The surface we are covering is a mostly helical face of an archaeal KEOPS complex subunit, a hydrophobic patch with charged residues around its rim. Our binder is a nanobody of 121 residues.

Here is the target: MRIRCELILDFKDEKQAKDVYQAVNLDDKGFIESHVEGNKIIAYVESKTIPSLLHTLDDYLACLSIAEKISGGED

And here is the starting binder: QVQLVESGGGLVQAGGSLRLSCAASGYIDDSYNFGWFRQAPGKEREGVAAMLSRYGSPLYADSVKGRFTISRDKGKNTVYLQMDSLKPEDTATYYCAAVRGVGVGGLEYHWGQGTQVTVSS

Structure prediction before any mutation:
């Protein structure tokens, strides 16, 4: 089995997207590649198994959830 | 279990500085992310700063950027928040949090009991 997932993350503006990208974009996330396009982060995840995909997504989404509470709370 | 204890809060004049500490004990591994949150009376708890990855830049709320610095002690499980140029609107109870993903749809939060920061004008 080969699983490919694309996440499109919309942010308020380019500054927020870049700040979040720099906070969570590291090689130690394993199987995630990402980049910034305008106010968006585009993330690509590839896995051979569903359990590995879920682990990768859980880790990434946990970071994004915290980032949202910090970046999105001033409104 | 993970236990977090904040310290370093107090009363300070506007323009002053404080350094908060968060001592973490129990089972701590690389799956945990650390952050600082605050809650003023009558308001919802809001995020202040976080370290979301080992090599990434710290993330800050816009209201504290350039004034606050989150860091971690290499030799201890202690996370710090250096707060400079404090303003009366920074008055709140400050909480340390450790957070990780725990499967589909779940986040595991561990909170400290909080430390009070009061900034007088």
């Amino acid at each position: 089995m080969r699983i490919r997932c694309e996440l499109i993350l919309d942010f308020k503006d380019e500054k927020q997207a870049k700040d979040v990208y720099q906070a969570v974009n590291l090689d130690d996330k394993g199987f995630i590649e990402s980049h910034v396009e305008g106010n968006k982060i585009i993330a690509y995840v590839e896995s051979k198994t569903i359990p590995s995909l879920l682990h990768t997504l859980d880790d990434y989404l946990a970071c994004l959830s915290i980032a949202e509470k910090i970046s999105g709370g001033e409104d | 279990q993970v236990q977090l204890v904040e310290s370093g809060g107090g009363l300070v004049q506007a323009g002053g500085s404080l350094r908060l500490s968060c001592a973490a004990s129990g089972y701590i591994d690389d799956s945990y992310n650390f952050g600082w949150f605050r809650q003023a009376p009558g308001k919802e708890r809001e995020g202040v700063a976080a370290m979301l990855s080992r090599y990434g830049s710290p993330l800050y709320a816009d209201s504290v950027k350039g004034r606050f610095t989150i860091s971690r002690d290499k030799g201890k499980n202690t996370v710090y928040l250096q707060m400079d140029s404090l303003k009366p609107e920074d008055t709140a109870t400050y909480y340390c949090a450790a957070v990780r993903g725990v499967g589909v749809g779940g986040l595991e939060y561990h909170w400290g009991q909080g430390t009070q920061v009061t900034v007088s004008s």

Every structure and binding effect here is computed, not measured. Numbering runs sequentially along each chain, without an antibody scheme. Edited residues are always the binder's, and the partners they touch are the target's. Each mutant is built on the best design so far, the template, and compared with it.

We begin with R54G and Y55V in CDR2. R54 forms a salt bridge with target D28, while Y55 has no steady partner. Should these edits be adopted, we expect the target to be held more weakly. Both new residues merely graze L26, and losing the bridge is a plausible cause.

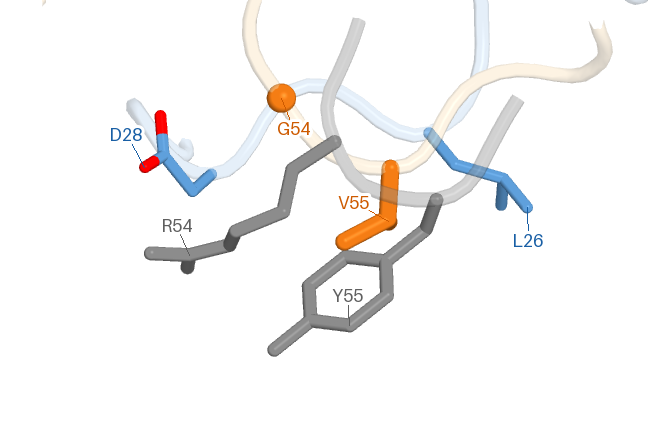
R54G and Y55V, with old side chains gray, new ones orange, and target L26 and D28 blue. Dashes in these pictures mark polar contacts in a single prediction; only those that persist from model to model count as bonds in the text.

Now take R54K, at that same bridge, with L107M in CDR3, where leucine rests on A62. Against the target, this mutant is predicted to perform on par with the template. K54 trades the bridge for a backbone hydrogen bond to D28, and M107 reaches S65 as well as A62, perhaps compensating.

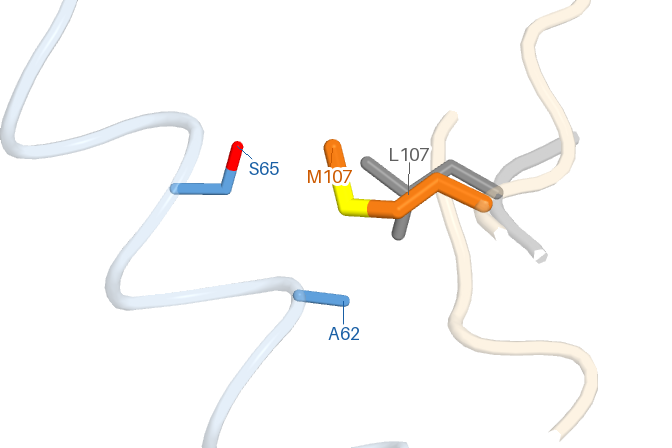
L107M beside target A62 and S65.

G56D changes a CDR2 glycine that brushes Q22 and A23, and V104L a CDR3 valine that brushes D58. The calculation predicts stronger binding. D56 finds no steady partner and L104 still only brushes D58, so their contacts don't explain it. But the pose shifts: binder F37 and A50 settle on target I66, while binder L52 leaves it. We carry both edits forward. In this template, R54 bridges to D28 and D59, and Y55 lies against V24, D28 and C63, hydrogen bonding to D28 and the V24 backbone.

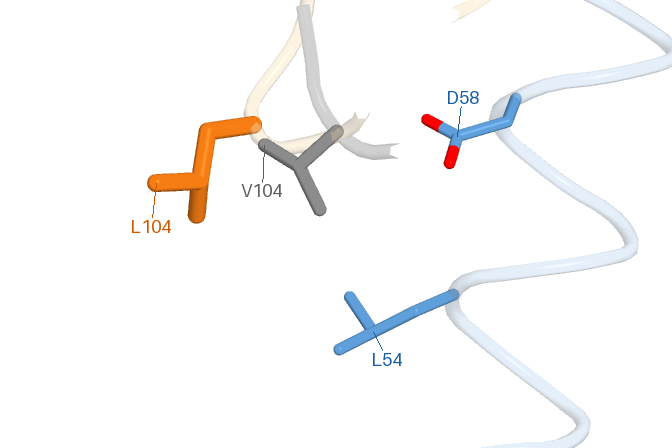
V104L near target L54 and D58.

Y55N replaces that tyrosine, and N33W a CDR1 asparagine resting on C63. The predicted change in binding is a decrease. W33 spreads over A23, V24, C63 and I66, and N55 hydrogen bonds to nearby target backbone, but the pose moves and binder F37 and A50 leave I66. The new contacts apparently don't repay the old.

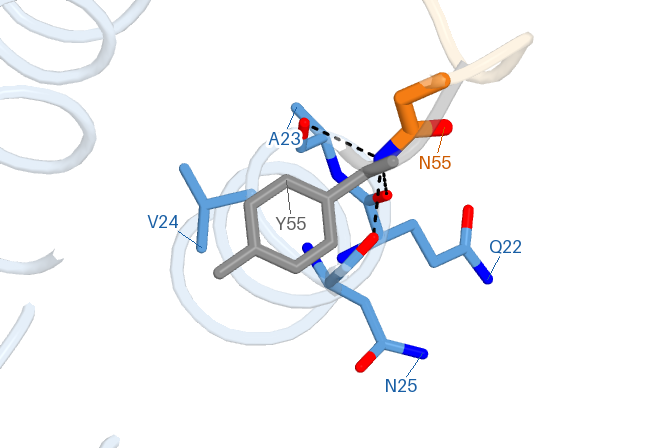
Y55N with target Q22, A23, V24 and N25, the old binder laid onto the new pose.

Next come L52I, L59F and G101A. L52 sits on A23 and C63, L59 on A23, A67 and I70, and G101 skims D58 and A62. When we model binding, this mutant binds far less strongly than the template. F59 covers more helix and A101 meets D58, yet I52 loses A23, binder F37 loses I66, and binder R54 loses its D28 bridge. Altered side-chain shapes may unsettle the wider fit.

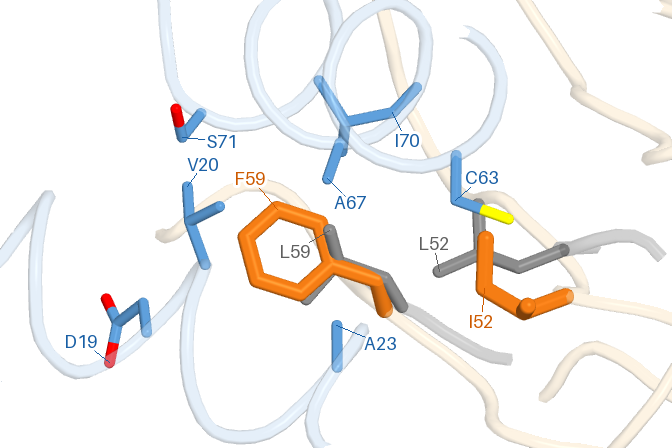
L59F and L52I among target D19, A23, C63, A67 and I70.

Y55N returns, replacing the tyrosine at V24 and D28, alongside F34I and G105K, whose old residues lightly touch I66 and D58 respectively. In the model, these edits make the binder less sticky toward the target. I34 stays marginal, K105 has no steady partner, and N55 only grazes A23 and L26. The missing tyrosine is the likeliest cause.

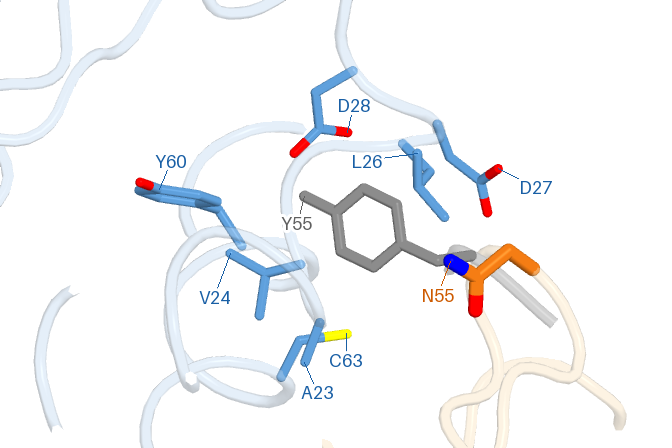
Y55N near target A23, V24, L26, D28 and C63.

Consider Y55M, S57Y and G103R. Besides the tyrosine's contacts, these involve S57's hydrogen bond to the A23 backbone and G103's backbone bond to D58. Adopt them, and the predicted hold is far weaker. Y57 engages Q22 and A23, but M55 has no stable contact and R103 loses the D58 bond. Giving up anchors in both loops probably adds up.

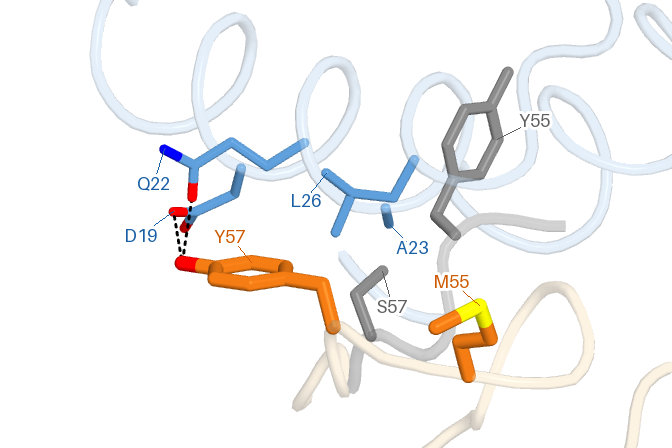
Y55M and S57Y with target Q22, A23 and L26, the old binder laid onto the new pose.

With F34Y, G103N and L104V, we alter a glancing contact with I66, the backbone bond to D58, and a glancing contact with D58. The mutant's computed performance is about level with the template's. Y34 remains peripheral and N103 drops the bond, but V104 picks it up and leans on target L54, which may balance things.

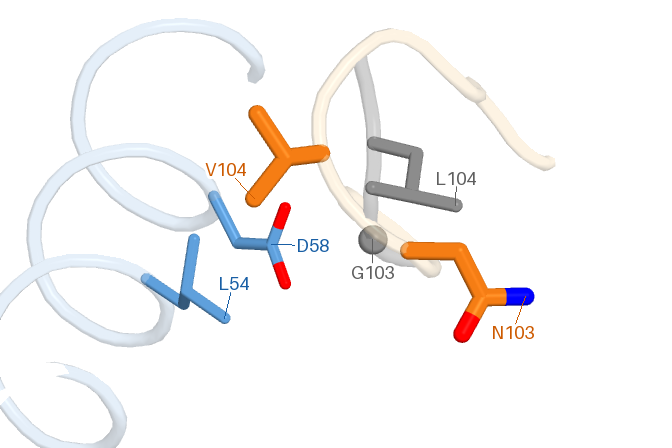
L104V and G103N beside target L54 and D58.

L104V, again at the edge of D58, now comes with S53T, whose serine has no steady partner. The pair is predicted to weaken binding. Neither position changes its contacts, so the cause is unclear, though binder N33 slips off C63, and binder F37 and A50 off I66.

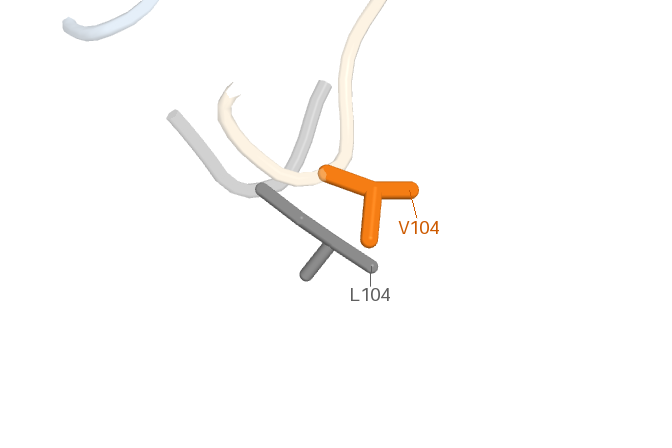
L104V, with no target residue close enough to draw.

R54N and Y55L replace the residues gripping D28, and Y109R replaces a CDR3 tyrosine that hydrogen bonds to S65 and lies against K69. The computed effect on binding is a large decrease. No reliable pose emerges, so we cannot read new contacts. Removing a positive charge near acids while adding one near a lysine could both hurt.

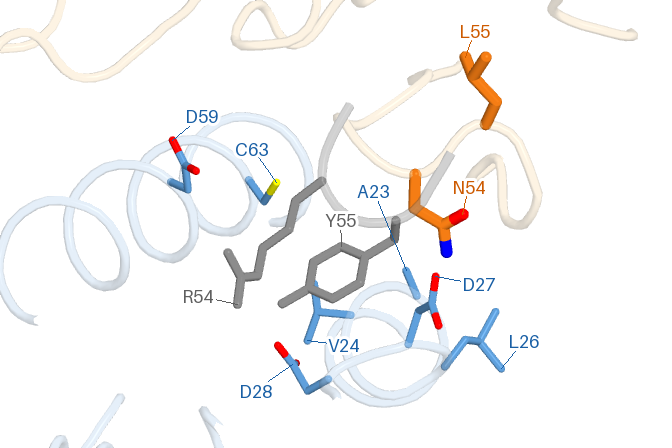
Y55L and R54N with target V24, D28, D59 and C63, the mutant laid onto the template's pose.

Take A50F, Y55H and V102I. A50 touches I66 and I70, Y55 holds V24 and D28, and V102 skims D58. Assessed for binding, the modelled mutant falls far below the template. F50 keeps the same partners, H55 rests only on L26, and I102 has no steady contact. Binder F37 loses I66 and K69, so crowding by F50 may compound the tyrosine's loss.

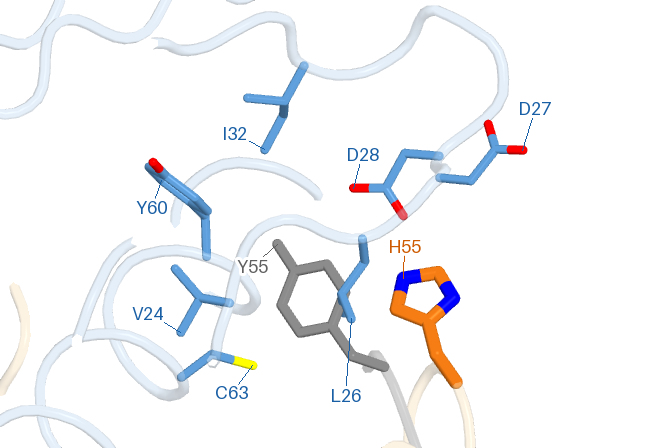
Y55H among target V24, L26, D28 and C63.

S57T and Y109E change the serine bonded to the A23 backbone and the tyrosine at S65 and K69. They leave the binder, by prediction, about as sticky as before. T57 keeps the bond and adds L26, while E109 forms a salt bridge with K69, plausibly a fair exchange for the ring.

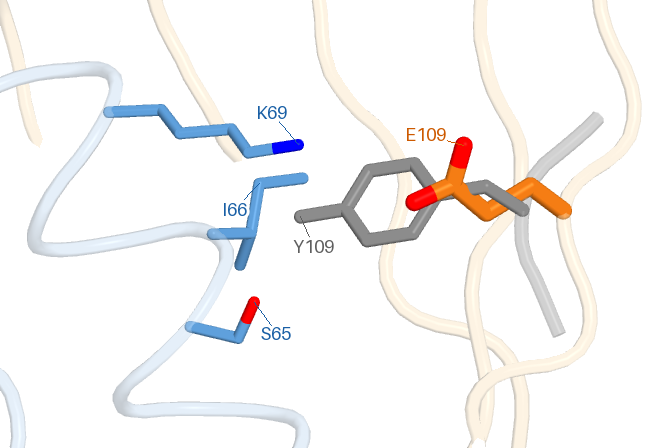
Y109E beside target S65, I66 and K69.

Within CDR2 we have L52F, R54H and Y55R, replacing the leucine on A23 and C63, the arginine at D28 and D59, and the tyrosine at V24. Should we adopt them, the target is expected to be held about equally tightly. H54 only grazes L26, but R55 takes over the D59 bridge and keeps the V24 backbone bond, and F52 covers more hydrophobic surface. The jobs seem to be redistributed.

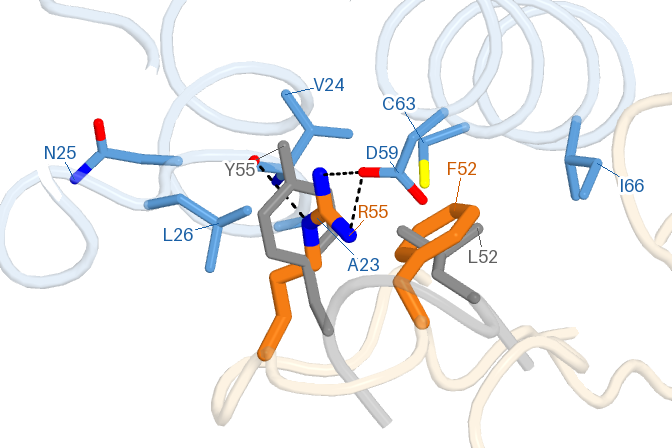
Y55R and L52F with target A23, V24, D59, C63 and I66.

Now L59M, R100K and V102F. L59 lies on A23, A67 and I70, while R100 brushes A62 and V102 brushes D58. Against the target, this mutant is predicted to outperform the template. M59 keeps leucine's partners and adds D19 and S71, K100 and F102 stay peripheral, and binder Y109 gains a hydrogen bond to the I66 backbone. Flexible methionine may fit where rigid phenylalanine did not, though no edit is isolated. All three go into the new template.

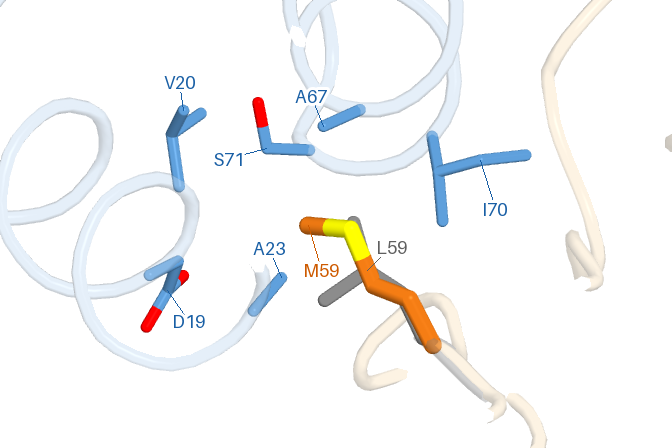
L59M among target D19, A23, A67, I70 and S71.

On it we try S31I, S57V and Y109T. S31 has no steady partner, S57 now just skims A23 and L26, and Y109 engages S65, I66 and K69. The calculation predicts much weaker binding. I31 stays free and V57 settles on A23 and L26, but T109 scarcely reaches K69, probably being too short. Binder F37 and A50 also lose I66, and binder R54 its D28 bridge.

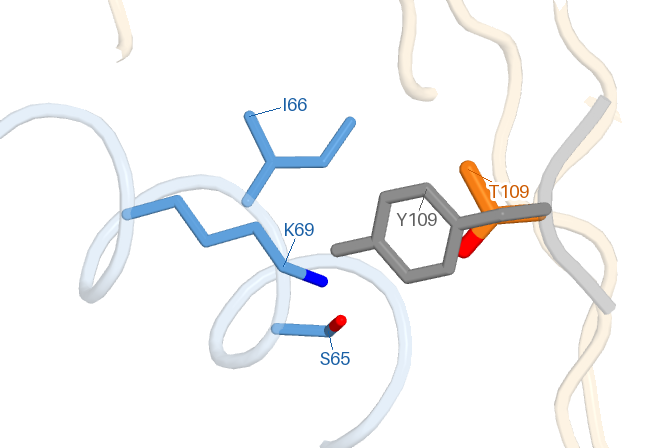
Y109T near target S65, I66 and K69.

S57G trims that lightly engaged serine, and L107I changes the leucine on A62. Predicted binding goes down. G57 has no lasting contact, I107 moves to L61, and binder R45 loses its salt bridge with target D75. Branching near the backbone may suit position 107 less than leucine or methionine does.

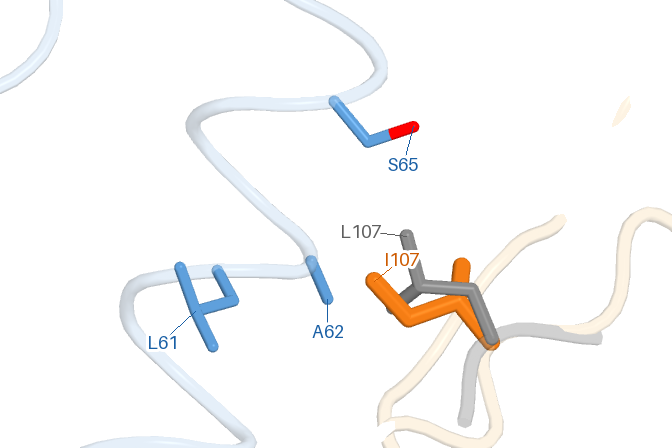
L107I beside target L61, A62 and S65.

F102L and G105L alter residues that graze D58, and Y109L the tyrosine at S65, I66 and K69. As modelled, this mutant binds less strongly than the template. L102 still grazes D58, neither L105 nor L109 finds a steady partner, and the bridge to target D75 goes. Leucine's inability to make polar side-chain contacts at 109 probably matters.

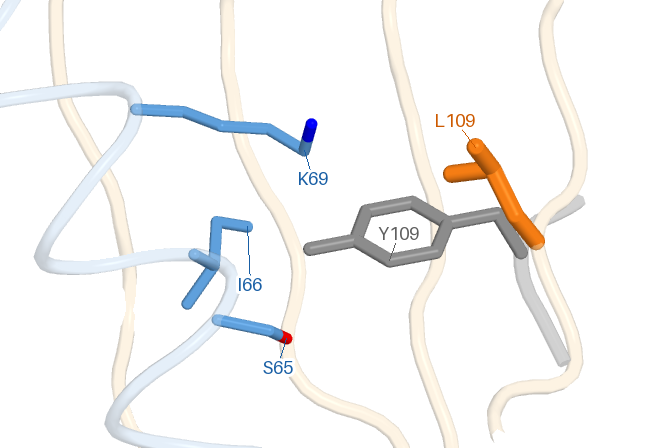
Y109L near target S65, I66 and K69.

Then L52I, R54Y and S57D. L52 touches A23, R54 bridges to D28 and D59, and S57 skims A23 and L26. These render the binder far less sticky in the model. I52 gains hydrophobic contacts, but Y54 has no stable partner, D57 only brushes L26, and binder Y55 loses its hydrogen bonds. A more negative loop likely suits this acidic rim poorly.

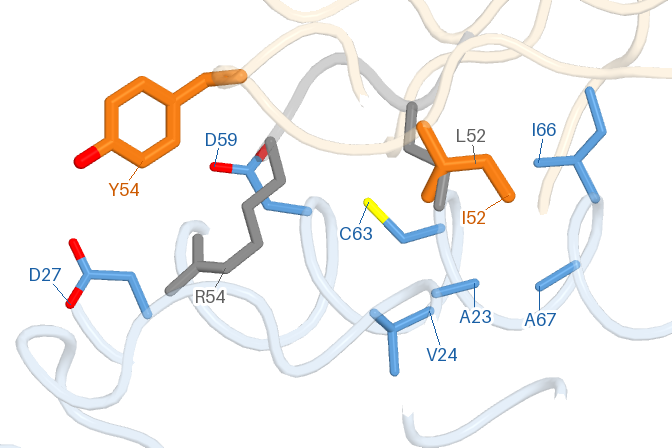
L52I and R54Y with target A23, D59, C63, I66 and A67.

The best design, then, carries G56D, L59M, R100K, V102F and V104L. It is predicted to bind far better than the start, with moderate confidence in its interface.

Here is its sequence: QVQLVESGGGLVQAGGSLRLSCAASGYIDDSYNFGWFRQAPGKEREGVAAMLSRYDSPMYADSVKGRFTISRDKGKNTVYLQMDSLKPEDTATYYCAAVKGFGLGGLEYHWGQGTQVTVSS

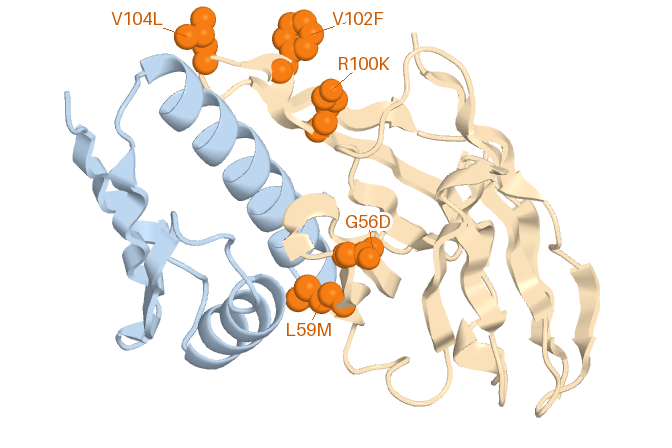
The whole final complex, target pale blue and binder pale orange, with side chains that differ from the start as orange spheres.

So what does this target want? Since the edits came in groups, these lessons are inferences. The predictions favor covering target I66 and I70 with binder F37 and a small residue at 50, with a flexible hydrophobic chain at 59 along the neighboring helical surface. At target D28 and D59, they favor a positive charge in CDR2, best supplied by R54, with Y55 both packing and hydrogen bonding. In CDR3, they favor a backbone bond to target D58, leucine or methionine at 107, and tyrosine or glutamate at 109 to engage target K69. They argue against stripping CDR2 of its positive charge, putting short or purely hydrophobic side chains at 55 or 109, and adding bulk at 33 or 50 that may lift the binder off the hydrophobic patch.